The target was Gb, from Venturia: MSIQEKYDDAYKNAKNLKGGDQQDQLDFYGWAKVASGADFAEAKRPGGFDFQGKYKYGAWEKVVMAGLSKERAQEEYVKRFEELKNKHGLKA

The starting binder was a nanobody: DVQLQASGGGSVQAGGSLRLSCVASQNIEMFFAMGWYRQVPGSQRERVALIILGKIYYAGSVEGRFTISRDNAKNSIYLQMNNLKPEDSAVYYCRADAVDDYWGQGTQVTVSS

Backbone model:
């Protein structure tokens, strides 16, 4: 399977993971924004009262500032998904 | 599908108490934020209480009267509402945030004088 095919599968199934934590979800968010080709220069800056948006923006920014390409972000997403699937299982 | 089911609303006299529950169809440890919002007809939903990465925030109008809590074993969050006022009358919604954001169906709270 290509990395794109592995990523598409992981993205589709990530909501069915039986375990993981809040930071895993933010990491997935940041990788998915870059993996989908979203342009951080066009990202909406969250308002002062938008706590959820601040964490999401920060998660995306972290991946962008780390310099990950689209393919590298896909690889990181798949790696974490497989780790969590192996540790906790996947809901049918 | 992630589903959130809110319950526990009802009618109560001012000064009374209610406890709202929100049950998720998935392990809630996978949400980086969960909270309660409320809405009166004609207004935007307002945040009432939020748990985000273990930190808790309340709207100023409910601080000291409402308590949000989480029970991971029951995949649930709760809102304990004490010393209720007519101004607290609204439809209450639970929300969960992960890669995607999810809303529950509302539960009506009505506080009479």
């Amino acid at each position: 399977m290509s990395i794109q095919e592995k990523y598409d599968d992981a993205y589709k199934n990530a909501k069915n993971l039986k375990g993981g934590d809040q930071q895993d979800q933010l990491d997935f968010y940041g990788w998915a924004k870059v993996a989908s080709g979203a342009d951080f220069a066009e990202a909406k800056r969250p308002g002062g009262f938008d706590f959820q948006g601040k964490y999401k923006y920060g998660a995306w920014e972290k991946v962008v500032m780390a310099g990950l390409s689209k393919e590298r972000a896909q690889e990181e997403y798949v790696k974490r998904f497989e780790e969590l699937k192996n540790k906790h299982g996947l809901k049918a | 599908d992630v589903q959130l089911q809110a319950s526990g609303g009802g009618s109560v006299q001012a000064g009374g108490s209610l406890r709202l529950s929100c049950v998720a169809s998935q392990n809630i440890e996978m949400f980086f934020a969960m909270g309660w919002y409320r809405q009166v007809p004609g207004s935007q939903r307002e945040r009432v209480a939020l748990i985000i990465l273990g930190k808790i925030y309340y709207a100023g109008s409910v601080e000291g009267r409402f308590t949000i809590s989480r029970d991971n074993a029951k995949n649930s969050i709760y809102l304990q509402m004490n010393n209720l006022k007519p101004e607290d009358s609204a439809v209450y919604y639970c929300r969960a945030d992960a890669v995607d954001d999810y809303w529950g169906q509302g539960t009506q709270v009505t506080v009479s004088s």

The site was mostly helical. One part gathered around target residues Y11, Q22, Q25, L26, F28, Y29 and Y77, another around F51, Q52, Y55 and K56, with loop residues such as L17, F49 and K91 also contributing. Numbering runs sequentially along each chain and follows no antibody scheme. All structures and outcomes here were computed rather than measured, and real binding may differ. Each mutant was built on and compared with the template, meaning the best design up to that point.

Carrying L53F+Y57R+V99Q, the nanobody was predicted to bind better than the starting design. In CDR3, V99 had rested against target F28 and Y29; the longer glutamine reached target Y11 and Y77 and hydrogen-bonded to the latter, a plausible fit for an amide among tyrosines. In CDR2, F53 added target Q25 to the leucine's contacts with Q22, L26 and Y55, while R57 lay against target F51 as the tyrosine had. No swap could be credited alone, and all three entered the template.

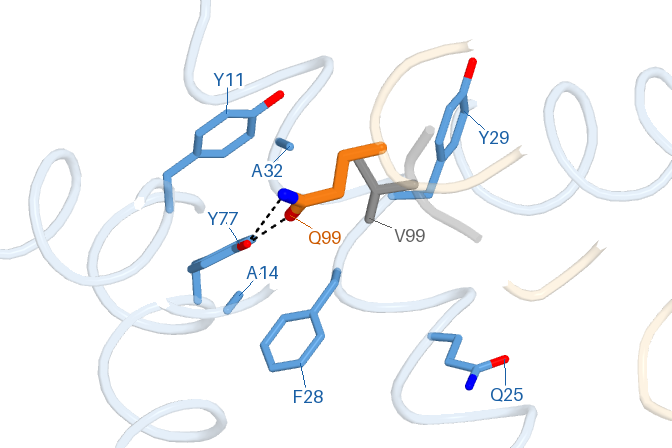
V99Q among target Y11, F28, Y29 and Y77, with the old side chain gray, the new one orange and target residues blue. Each close-up shows one of several predicted models, with close polar atoms joined by dashes; the description keeps to bonds found in a majority of the models.

According to the prediction, the A98L mutant bound worse than the template. This CDR3 alanine had only grazed target Y29 and K56. Leucine reached target Q25, but neighbouring binder D97 lost its hydrogen bond to target Q52 and its contact with K56, suggesting that the bulk displaced the loop.

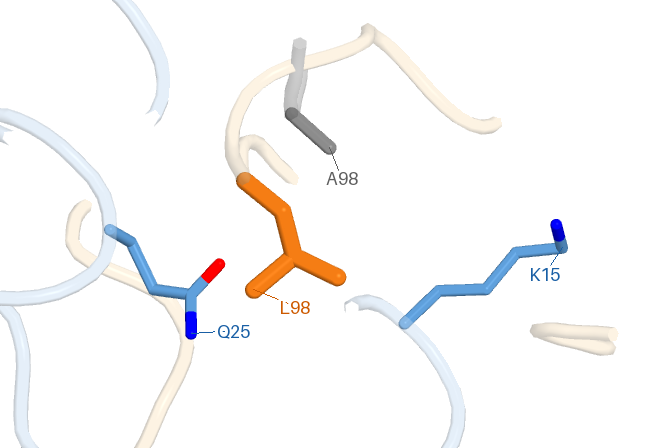
A98L beside target K15 and Q25.

The short version for F53L+Q99P was likely far worse binding. No reliable pose emerged, so there were no new contacts to read. Proline removed the amide that had bonded to target Y77 and may have distorted CDR3, but its effect could not be separated from losing the CDR2 ring.

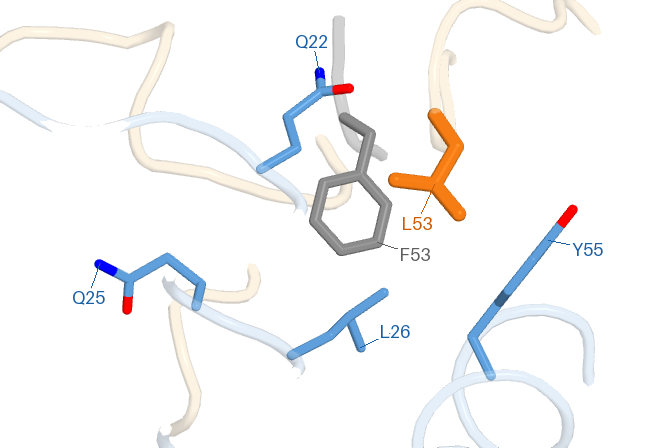
F53L with target Q22, Q25, L26 and Y55.

In the R95M mutant, the modelled association was weaker than in the template. R95, at the base of CDR3, had sat close to the like charge of target K56. Methionine removed that pairing but only brushed target Q52, and binder F32 and L50 lost contact with target K56 and F51, respectively. Those losses may have outweighed any electrostatic relief.

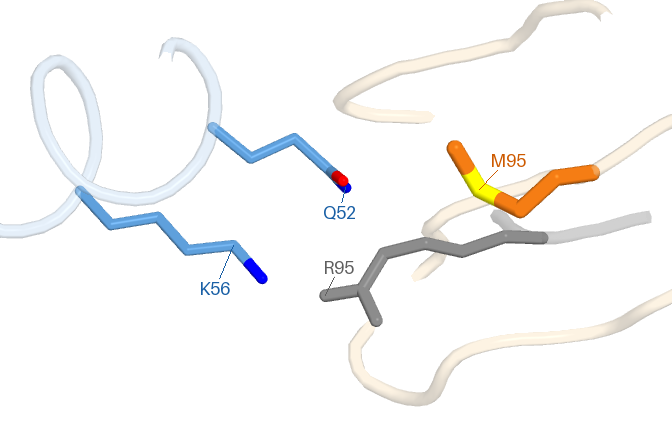
R95M near target Q52 and K56.

As far as predicted binding went, M30Q was beneficial. The CDR1 methionine had lain against target L17, G20, Q25 and F28; glutamine hydrogen-bonded to the backbone of L17 and touched G19. Nearby, binder F31 gained a backbone hydrogen bond to target Q22, and binder F32 settled against target Q22 and L26. An amide probably suited the exposed loop backbone, and the swap joined the template.

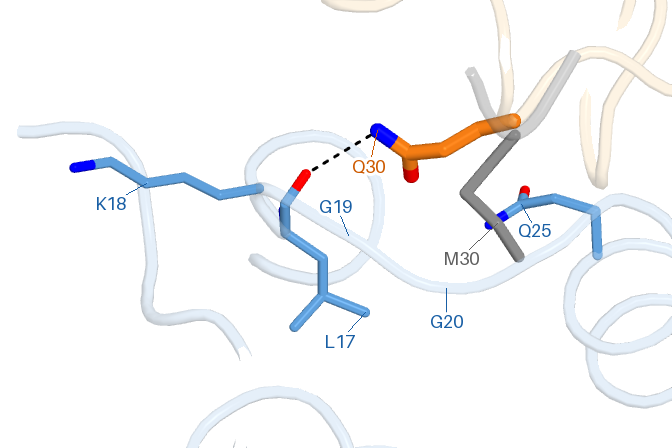
M30Q near target L17, G19 and Q25, with the old binder laid onto the new pose.

With Q99H, the binder was expected to bind worse than the template. Histidine kept the glutamine's aromatic neighbours and even the hydrogen bond to target Y77, so the contacts did not explain the drop.

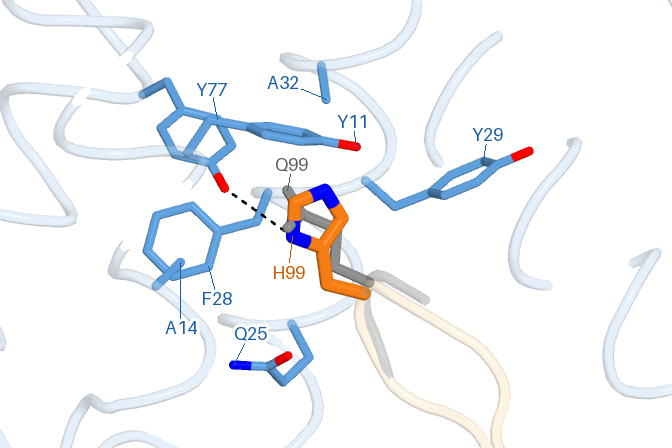
Q99H among target Y11, F28, Y29 and Y77.

The prediction put Y102R about level with the template, which stayed unchanged. The CDR3 tyrosine had only skimmed target K15, and arginine found no steady partner, as one might expect at the rim of an interface.

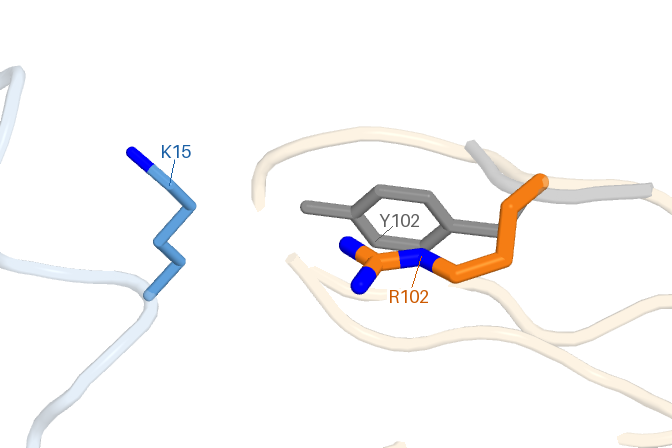
Y102R near target K15.

For F32A, the short version was likely much worse binding. This CDR1 ring had spanned both parts of the site, touching target Q22, L26, Q52 and K56. With only a methyl group left, the binder could not be placed with confidence, which suggested that the ring was a central anchor.

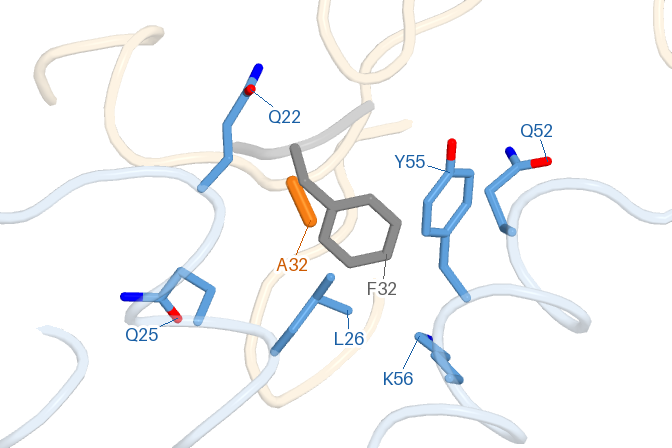
F32A with target Q22, L26, Q52 and K56.

In the M34L+G54D mutant, computed binding was stronger than in the template. Neither position, in CDR1 and CDR2 respectively, touched the target steadily before or after. Elsewhere, binder F32 gained target Y55, binder A33 met target Q52, and binder Q99 added a backbone hydrogen bond to target K56, although binder D97 lost its bond to target Q52. The benefit was presumably indirect, perhaps through loop positioning, and both swaps were carried forward.

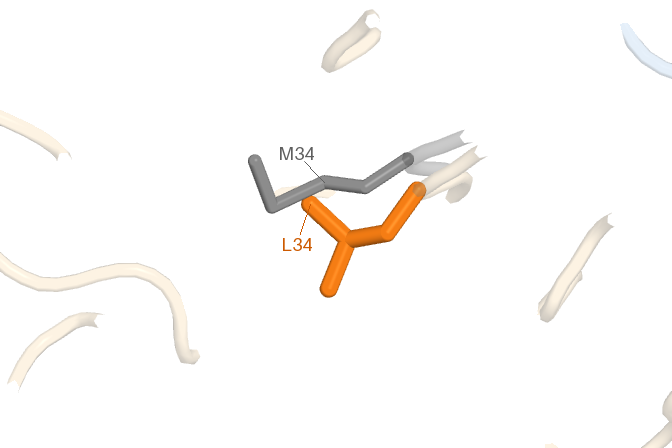
M34L, with no target residue close enough to be drawn.

For predicted binding, F31L+L50I was strongly detrimental. The backbone hydrogen bond from CDR1 position 31 to target Q22 survived. In CDR2, L50 had touched target F51 and Q52, whereas isoleucine kept only Q52, and binder F32 lost target Q52 and Y55. Branching nearer the backbone may have fitted poorly at 50, though either swap could have contributed.

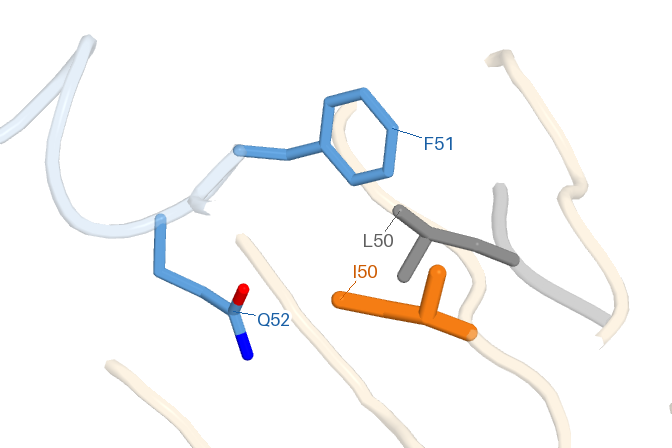
L50I beside target F51 and Q52.

Carrying Q99L, the binder was predicted to bind far worse than the template. Leucine still lay among target Y11, F28 and Y29 but lost Y77 altogether, and binder A98 lost its backbone bond to target K56. Despite its aromatic lining, this pocket seemed to want a polar tip.

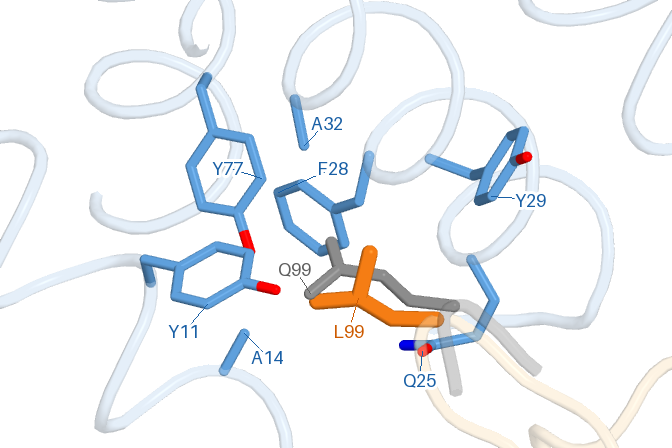
Q99L among target Y11, F28, Y29 and Y77.

According to the prediction, Q26R+I52R+A98S bound much worse than the template. R26 in CDR1 kept the hydrogen bond to the backbone of target K15, and S98 preserved the alanine's contacts. In CDR2, R52 retained target F51 and Y55 but lost the isoleucine's contact with target Q52, while binder R47 and L50 came away from F51. A long, charged side chain may have unsettled this hydrophobic patch, but it was not tested alone.

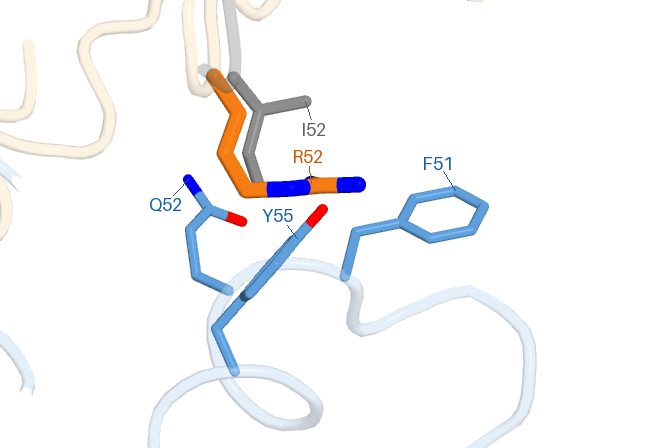
I52R against target F51, Q52 and Y55.

In short, F31Y+F32V+F53G likely meant far worse binding. Y31 kept the backbone bond to target Q22. V32 held target L26 and Y55 but gave up Q22, Q52 and K56, and G53 scarcely reached the surface its ring had covered. Stripping two aromatics from the same patch was a plausible cause, though the shares of the swaps were unresolved.

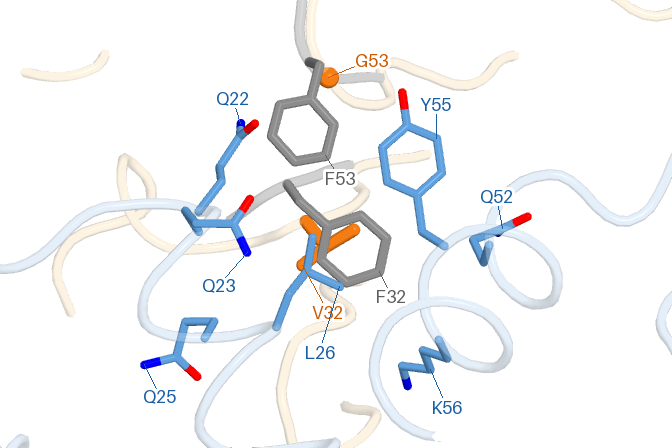
F32V+F53G with target Q22, L26, Q52, Y55 and K56.

In the L50F+F53I+R57K mutant, the modelled interaction was far weaker than in the template. K57 still met target F51, but F50 lost the leucine's contact with target Q52, and I53 kept target Y55 while losing Q22 and L26. Backbone bonds from CDR3 to target K56 also vanished. Preserving hydrophobicity and charge was apparently not enough when the shapes changed.

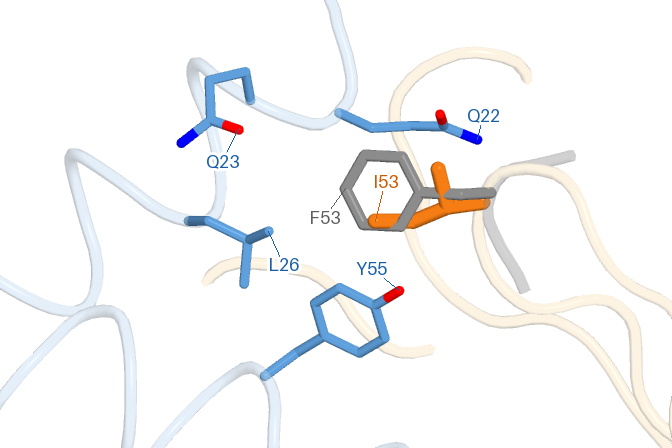
F53I near target Q22, L26 and Y55.

As far as computed binding went, D97Y was highly detrimental. The CDR3 aspartate had rested against target Q52; tyrosine did too, and added a hydrogen bond to it. The contacts did not account for the result, although losing a negative charge near target K56 might have mattered.

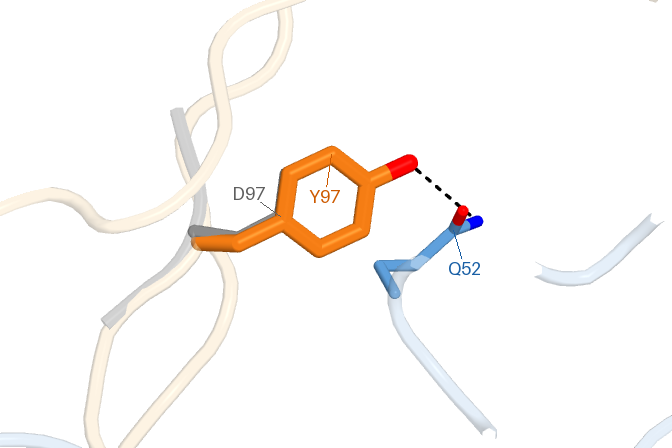
D97Y beside target Q52.

With L50V+F53T, the binder was expected to bind far worse than the template. Valine lost target F51 and hardly reached Q52, while threonine kept only target Y55 of the ring's partners. The salt bridge from binder D101 to target K56 also went. Both replacements were probably too short to cover this surface.

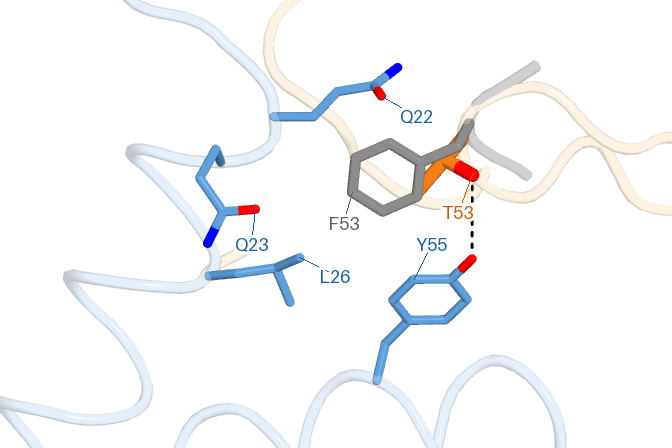
F53T near target Q22, L26 and Y55.

The L50T mutant was predicted to bind worse than the template. Unlike leucine, threonine made no steady contact with target F51 or Q52. In the binder's framework, Y37 lost its hydrogen bond to target Q52, and R47 let go of target F49 and F51. New hydrogen bonds from binder R95 and D97 to target Q52 apparently did not compensate.

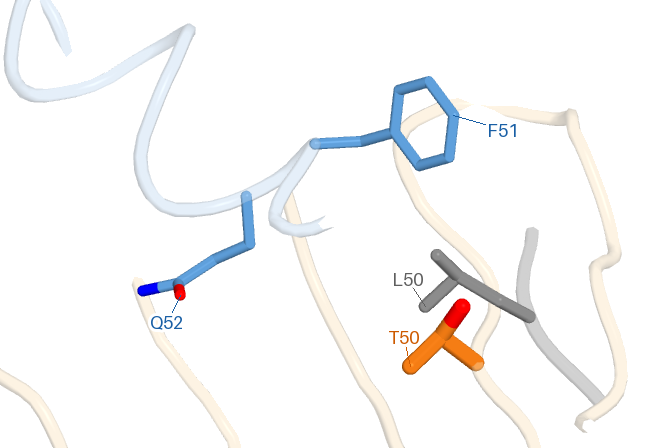
L50T beside target F51 and Q52.

The short version for A98P was likely much worse binding. Alanine had touched target Q25 and made a backbone hydrogen bond to target K56. Proline lost that bond and only grazed Q25, while binder F31 and F32 also shed contacts. Its ring may have forced a backbone shape that fitted the site poorly.

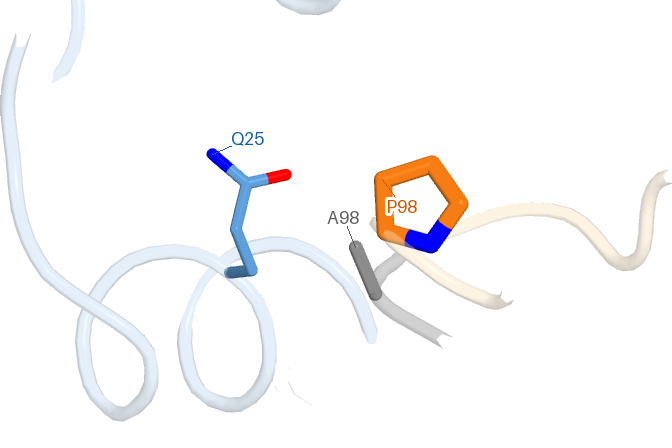
A98P beside target Q25.

In the Q99Y mutant, predicted binding was weaker than in the template. Tyrosine hydrogen-bonded to target Y11 and reached A32, but lost the glutamine's hold on Y77, and binder D101 lost its salt bridge to target K56. The larger ring perhaps fitted only by shifting its surroundings.

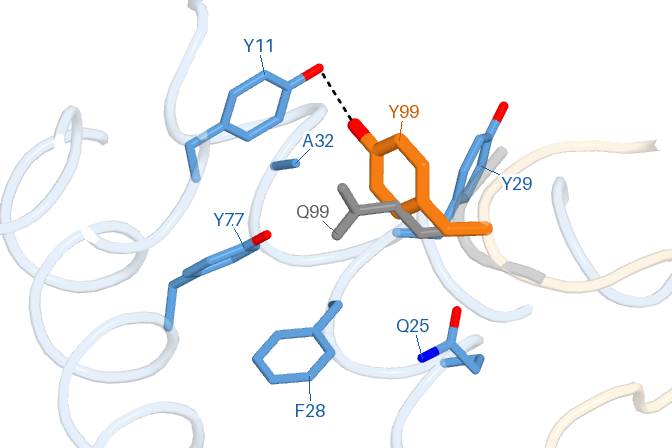
Q99Y among target Y11, F28, Y29, A32 and Y77.

The best design overall carried M30Q+M34L+L53F+G54D+Y57R+V99Q. It had a confidently modelled interface and was predicted to bind far better than the start.

Its sequence was: DVQLQASGGGSVQAGGSLRLSCVASQNIEQFFALGWYRQVPGSQRERVALIIFDKIRYAGSVEGRFTISRDNAKNSIYLQMNNLKPEDSAVYYCRADAQDDYWGQGTQVTVSS

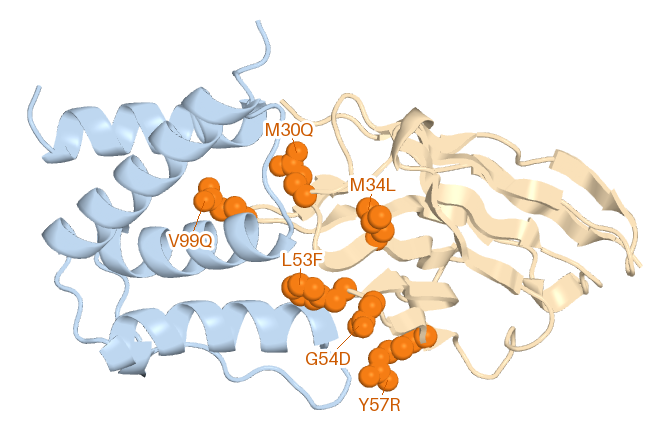
The final complex, with the target pale blue, the binder pale orange and the side chains that differ from the start as orange spheres.

Taken together, the predictions favored a binder with aromatic rings at 32 and 53, covering target Q22, L26 and Y55, with the clearest evidence for F32. Beside them, they favored binder L50 and I52 against target F51 and Q52, flanked by hydrogen bonds from framework Y37 and R47. Glutamine was preferred at binder 99, where it entered the aromatic pocket and bonded to target Y77; histidine, leucine and tyrosine all fell short. Glutamine also suited binder 30, which in the final model bonded to target Q25. Around target K56, the preferred CDR3 kept a small A98 and acidic D97 and D101, and the binder's L34 and D54 helped as a pair without steady contact.

The predictions disfavored shrinking the binder's aromatic anchors, shortening or reshaping L50, putting bulk at 97 or 98, and placing proline in that stretch of CDR3. They also argued against judging a swap by one contact, since removing a like-charge pairing or adding a hydrogen bond could still leave modelled binding weaker.